User: Which surface does this nanobody cover on its target, a bacterial deoxyribodipyrimidine photo-lyase?

Target: MNASPEILNSPANPVYKNIEWRNNTEEFDLWVQGKTGYPIVDAGMRELNETGFMHNRVRMITGSFLVKHLLIDWRWGEKYFRHTLIDGDTSQNVGNWQWVAGTGFDAAPYFRIFNPIRQSEKFDREGFYIRKWVPELASLSSKQIHSPWEINEKSPELTSVRLGEDYPLPIIEHSFARARCLETYKRARSEAT

Starting nanobody: QVQLQESGGGLVQPGGSLRLSCAASGSVSSNNAMGWYRQTPGNQRELVATITTTGFTLYADSLKGRFTISRENAENTVYLQMNSLKPEDTAIYYCKYSDLSGRSLTTSYWGQGTQVTVSS

Expert: It covers a mostly helical surface where the target's aromatic F28, W76 and Y80 lie among charged residues such as D29, K35, E50 and K79. Numbering is sequential along each chain, not by an antibody scheme. All structures and outcomes here come from a prediction model, with no binding measured.

User: What does K96E/L100R do in the binder's CDR3?

Expert: K96 forms a salt bridge with target D29, and L100 rests against target V32 and Q33. The variant is predicted to bind worse. The model cannot place it reliably. Glutamate may repel D29, though either change could be responsible.

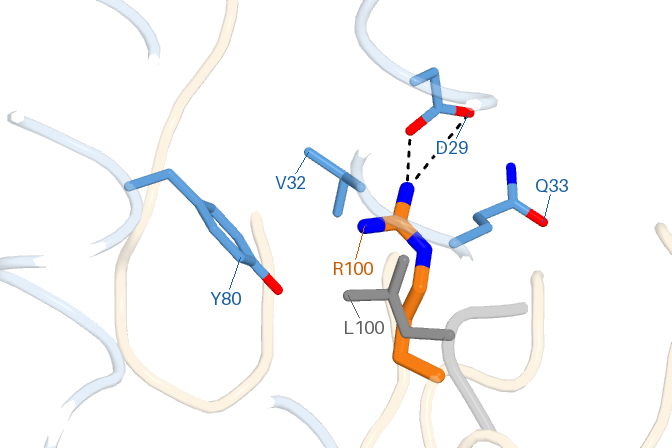
L100R near target D29, V32, Q33 and Y80, with the old side chain gray, the new one orange and target residues blue. The close-ups each come from a single predicted structure, whose polar contacts are dashed; a bond that most other predictions lack is treated as absent in the text.

User: What about A33K in CDR1?

Expert: The binder's A33 has no consistent contact with the target. Predicted binding is reduced, and no dependable arrangement emerges. No lost contact explains this, but lysine may be too long for the available space.

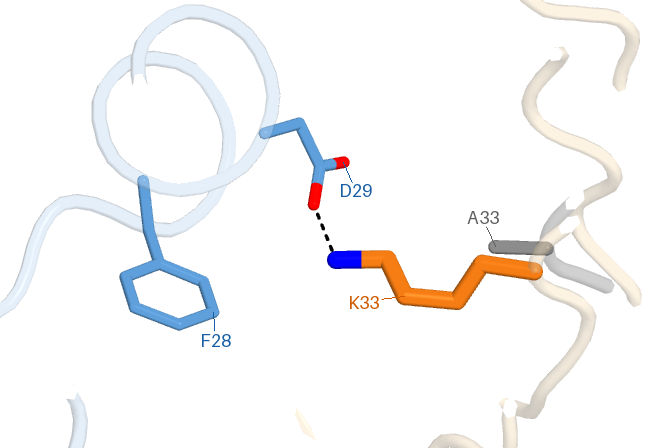
A33K beside target F28 and D29.

User: And G102R in CDR3?

Expert: G102 only grazes target K35 and R46. With arginine, the nanobody is less likely to bind, by the model. Its placement is uncertain, but a bulky, positive side chain plausibly suits those positive neighbours poorly.

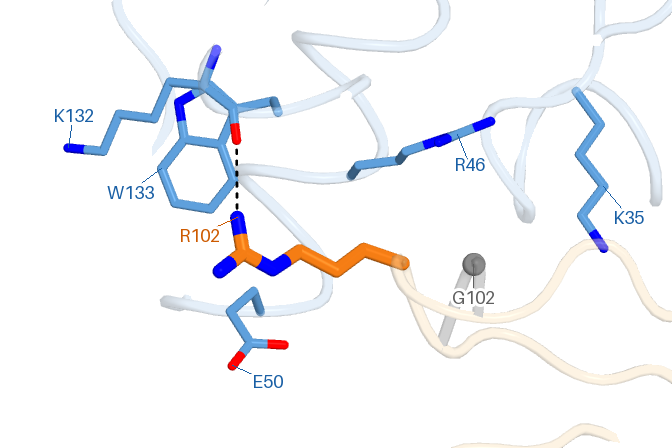
G102R with target K35, R46, E50, K132 and W133.

User: How does T52I/L100E/S104Y fare?

Expert: T52 in CDR2 brushes target H83. In CDR3, L100 lies against target V32 and Q33, and S104 skims target K35. Predicted binding is greatly reduced, with no reliable complex. Putting a charge against the nonpolar V32 could be costly, although this round cannot separate the changes.

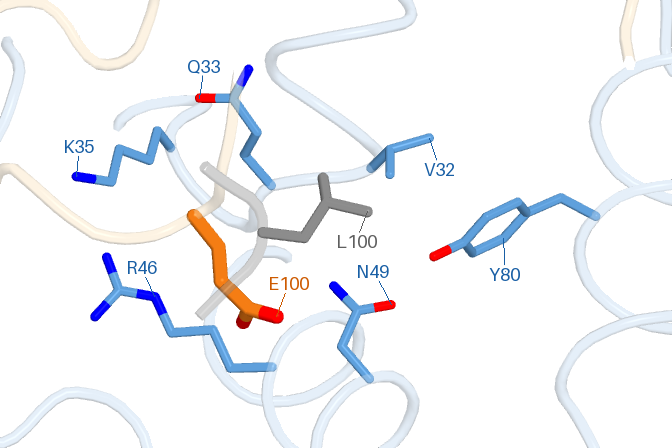
L100E, overlaid on the earlier pose, with target V32, Q33, K35, R46, N49 and Y80.

User: What happens with T54L/G55N/K96Y?

Expert: In CDR2, T54 hydrogen-bonds to target H83, which G55 lightly touches, while K96 in CDR3 pairs with target D29. The combination is expected to reduce affinity, so the starting sequence remains the working design. The new contacts are unresolved. Tyrosine cannot keep the salt bridge, which is one possible cause.

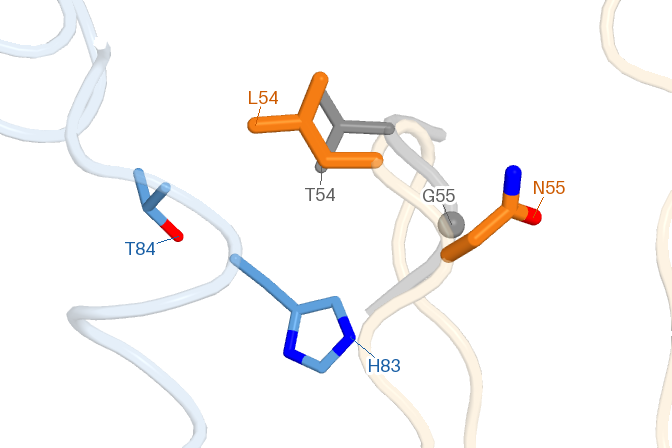
T54L/G55N beside target H83 and T84.

User: And N31R/T107G?

Expert: N31 in CDR1 hydrogen-bonds to the backbone of target N49, and T107 in CDR3 leans on target K35. This variant is predicted to bind far better and becomes the working design.

R31 keeps the N49 bond, while G107 only grazes target Q33 and K35. In CDR2, the earlier hydrogen bonds from T54 and F56 to target H83 give way to a bond from T54 to its backbone. These contacts do not readily explain such a gain. Glycine may relieve crowding or let CDR3 bend more favorably, but this round alone cannot assign credit.

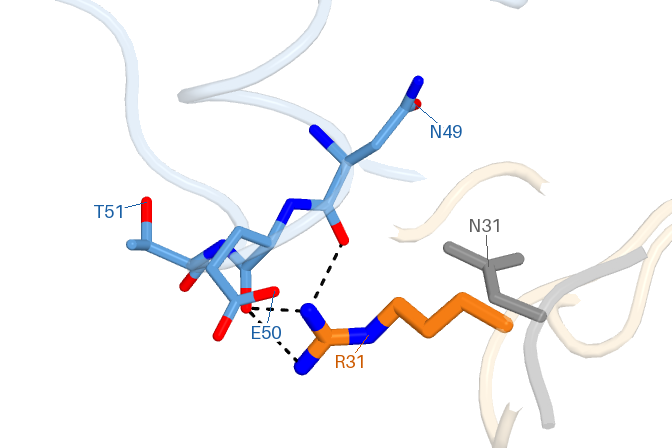
N31R near target N49, E50 and T51.

User: What does reversing one change, with R31N, show?

Expert: R31 bonds to the backbone of target N49. Restoring asparagine is expected to enhance affinity, and the change is carried forward. N31 makes the same bond, so arginine's length and charge seem unnecessary. The working design now differs from the start only by T107G, which isolates that change as the source of the earlier gain.

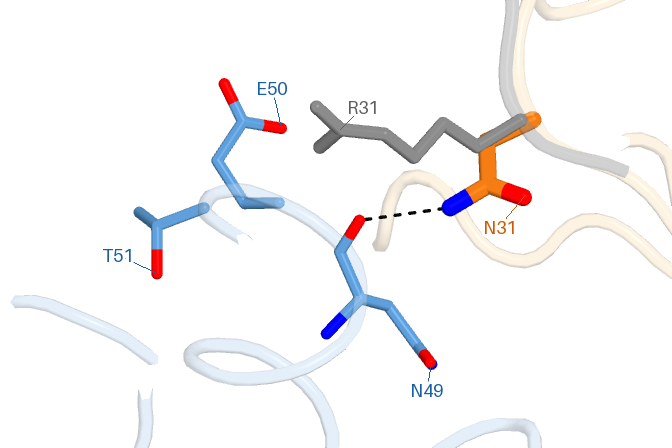
R31N near target N49, E50 and T51.

User: What about K96N/S104Q/S108H, all in CDR3?

Expert: K96 pairs with target D29, the backbone of S104 hydrogen-bonds to target K35, and S108 bonds to target Q33. By the model, the variant is much less likely to bind, and it has no trustworthy placement. Losing the positive charge beside D29 is again a suspect, though K96 is not changed alone.

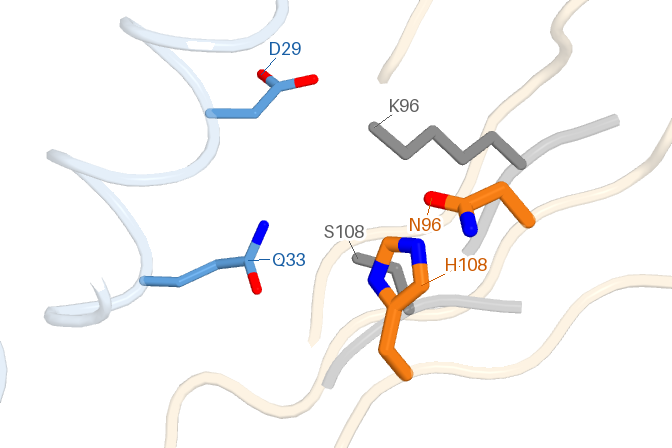
K96N/S108H with target D29 and Q33.

User: How does T57I/L58I/G107E compare?

Expert: In CDR2, T57 hydrogen-bonds to target K79 through both backbone and side chain, and L58 nestles against target F28 and W76. G107 skims target Q33 and K35. Predicted binding falls sharply, leaving the geometry uncertain. Each change might contribute: position 57 loses its hydroxyl, 58 changes shape, and 107 loses glycine's flexibility.

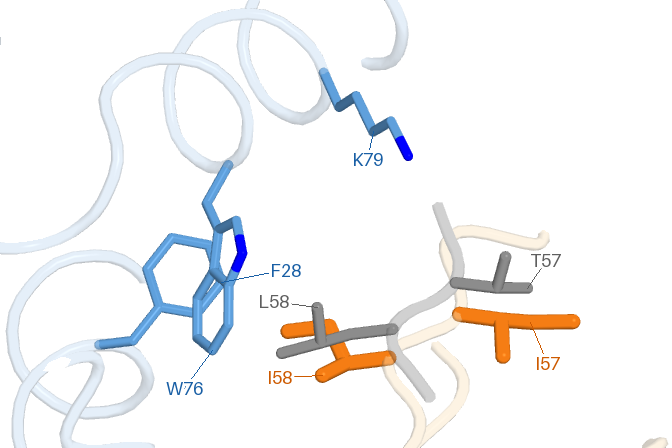
T57I/L58I with target F28, W76 and K79.

User: And S98L/G102S/L105P in CDR3?

Expert: S98 hydrogen-bonds to target D29 and lies against target Q33. G102 grazes target R46, and L105 makes only glancing contact with target K35 and D166. Predicted binding is improved, and all three changes join the working design.

L98 rests against D29 and Q33, while S102 still only brushes R46. P105 fits against Q33, K35 and R46, with a backbone hydrogen bond to K35. Elsewhere in the binder, framework Y37 gains a bond to target D29, and the D99 backbone gains one to target Q33. Binder S104 and S108 lose their bonds to K35 and Q33, respectively. Proline may hold the loop in a shape that fits this surface, though its effect is not isolated.

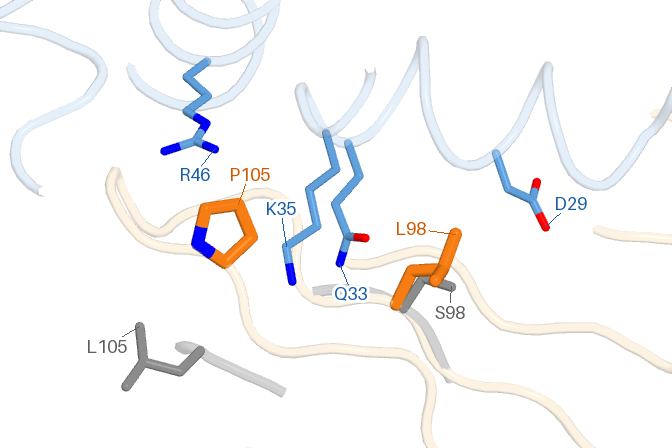
S98L/L105P with target D29, Q33, K35 and R46, the old binder overlaid on the new pose.

User: What follows from L58N/P105S?

Expert: L58 meets the rings of target F28 and W76, and P105 sits against target Q33, K35 and R46. The pair is expected to reduce affinity greatly. The model settles on no clear complex. Both replacements are polar, so they may weaken nonpolar packing in CDR2 and CDR3 at once.

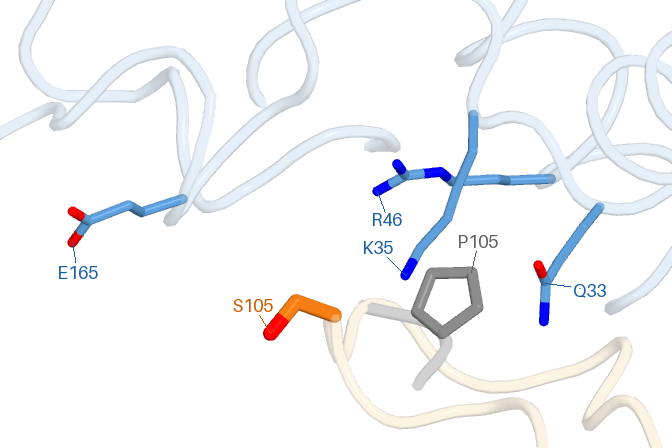
P105S, overlaid on the earlier pose, with target Q33, K35, R46 and E165.

User: What about S102T/S104A/T106I?

Expert: In CDR3, S102 brushes target R46, S104 hydrogen-bonds to target E136, and the T106 backbone bonds to target Q33 and K35. Predicted binding is essentially unchanged, so the working design stays.

T102 now bonds to target R46 and E50 and contacts P135. The A104 backbone bonds to target K35, and I106 reaches target E165, Y167 and P168. However, binder R103 loses its E50 salt bridge and its backbone bond to R46, and binder L100 loses contact with target N49. The gains and losses appear to cancel.

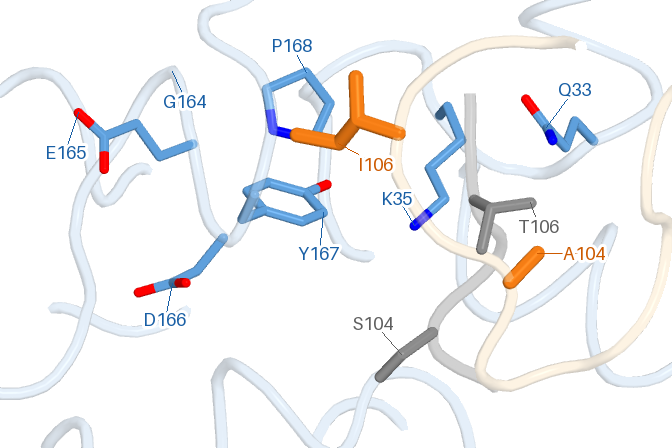
S104A/T106I with target Q33, K35, G164, E165, D166, Y167 and P168, the old binder overlaid on the new pose.

User: And T54F in CDR2?

Expert: T54 hydrogen-bonds to the backbone of target H83. The variant is about as likely to bind, by the model, and is not kept. F54 lies against target Y80 and T84, apparently trading a hydrogen bond for packing of similar value.

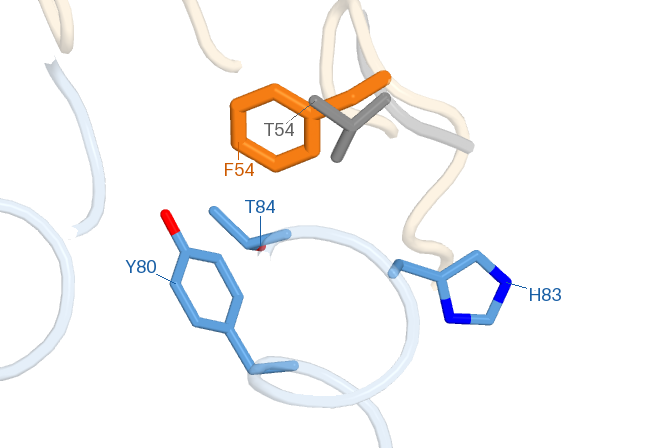
T54F beside target Y80, H83 and T84.

User: What does G55R/L98P/P105Y do?

Expert: G55 in CDR2 skims target H83. In CDR3, L98 contacts target D29 and Q33, and P105 meets target Q33, K35 and R46. This design is predicted to bind far worse. It adopts a different pose, with P98 against target E26, Y105 against target L30 and I171, and R55 without a consistent partner. Moving the proline may reshape CDR3 so that it no longer fits its site.

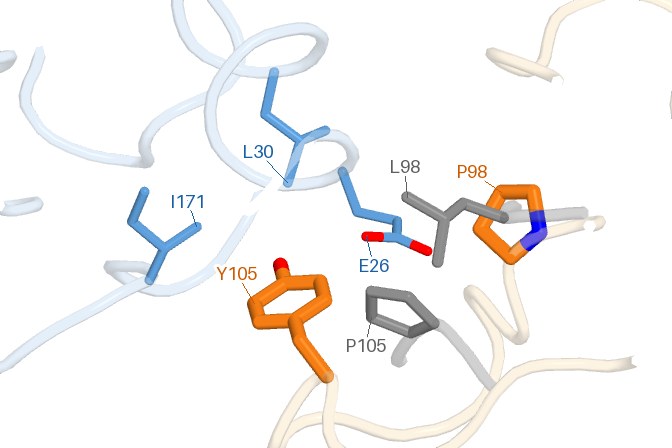
L98P/P105Y with target E26, L30 and I171, the old binder overlaid on the new pose.

User: How about L58F/R103H/G107P?

Expert: L58 rests on target F28 and W76, and G107 grazes target Q33 and K35. R103 in CDR3 forms a salt bridge with target E50, lies along W133 and P135, and hydrogen-bonds with R46 and the K132 backbone. Binding is far less likely, by the model, and no reliable structure results. Histidine lacks arginine's reach and dependable charge, but a larger ring at 58 or a rigid backbone at 107 could also matter.

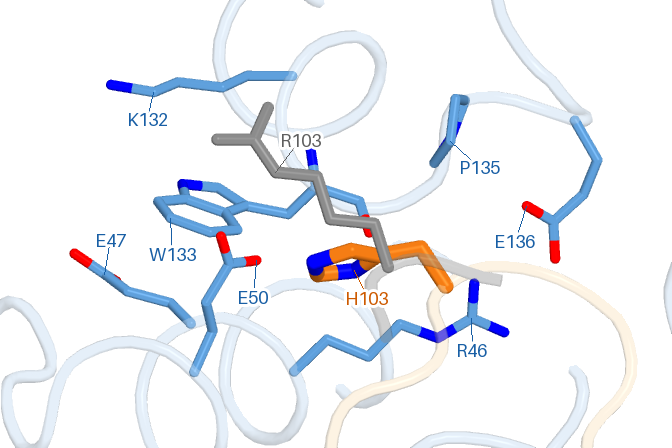
R103H, overlaid on the earlier pose, with target R46, E47, E50, K132, W133, P135 and E136.

User: What does L58V do alone?

Expert: L58 spans target F28 and W76. Predicted binding is greatly reduced. V58 only grazes F28 and no longer reaches W76. Binder T54 also loses its bond to target H83, and binder T57 its side-chain bond to target K79. Valine is probably too short for this aromatic patch, loosening the neighbouring part of CDR2.

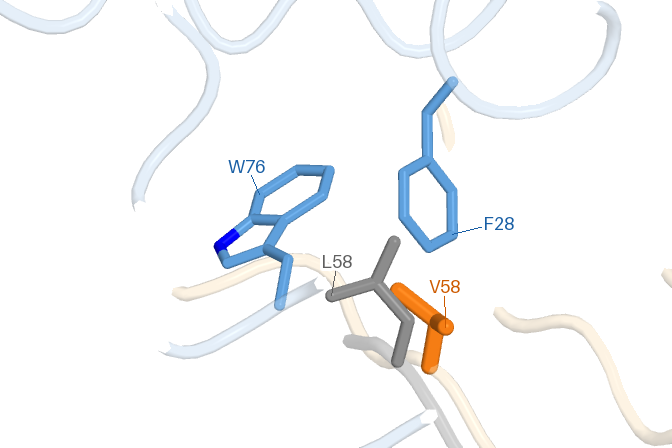
L58V beside target F28 and W76.

User: And F56Y/T57S?

Expert: In CDR2, F56 sits among target F28, K79, Y80 and H83, while T57 hydrogen-bonds to K79. The changes are expected to reduce affinity sharply. The binder shifts, neither new residue keeps a lasting contact, and T54 loses its bond to target H83. Tyrosine's added hydroxyl may not fit, or threonine's methyl may help orient the segment.

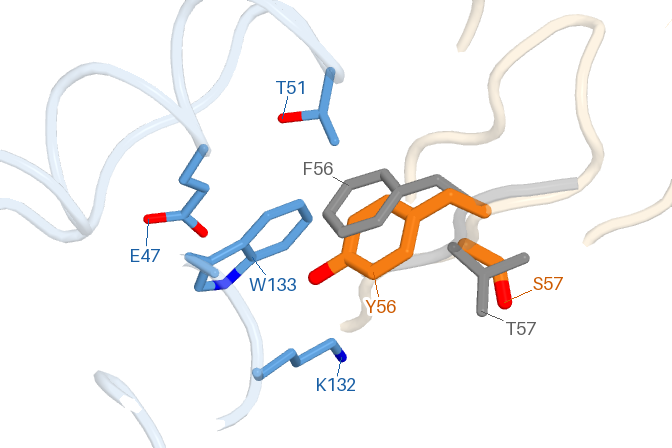
F56Y/T57S with target E47, T51, K132 and W133, the old binder overlaid on the new pose.

User: Which design comes out best overall?

Expert: The one carrying S98L/G102S/L105P/T107G, all in CDR3. It is predicted to bind far better than the start, with a confidently modelled interface.

Final nanobody: QVQLQESGGGLVQPGGSLRLSCAASGSVSSNNAMGWYRQTPGNQRELVATITTTGFTLYADSLKGRFTISRENAENTVYLQMNSLKPEDTAIYYCKYLDLSSRSPTGSYWGQGTQVTVSS

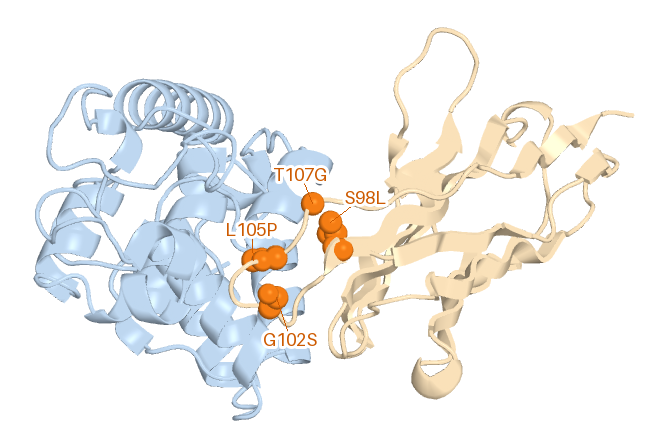
The whole final complex, with the target pale blue, the binder pale orange and side chains that differ from the start as orange spheres.

User: What does this target want from a binder?

Expert: The predictions favor closely fitting nonpolar side chains on the target's F28, W76 and Y80 patch. Leucine at binder position 58 has the clearest support, and F56 and T57 are supported as a pair. Position 54 accepts threonine or phenylalanine.

In CDR3, they favor positive K96 and R103 facing target D29 and E50, and nonpolar L98, L100 and P105 around target Q33. That evidence comes from combined changes, whereas the preference for glycine over threonine at 107 is isolated.

The predictions argue against lysine at binder position 33, arginine at 31 or 102, and valine at 58. More tentatively, they discourage removing the positive charge at 96, adding a charge at 100, or moving the CDR3 proline.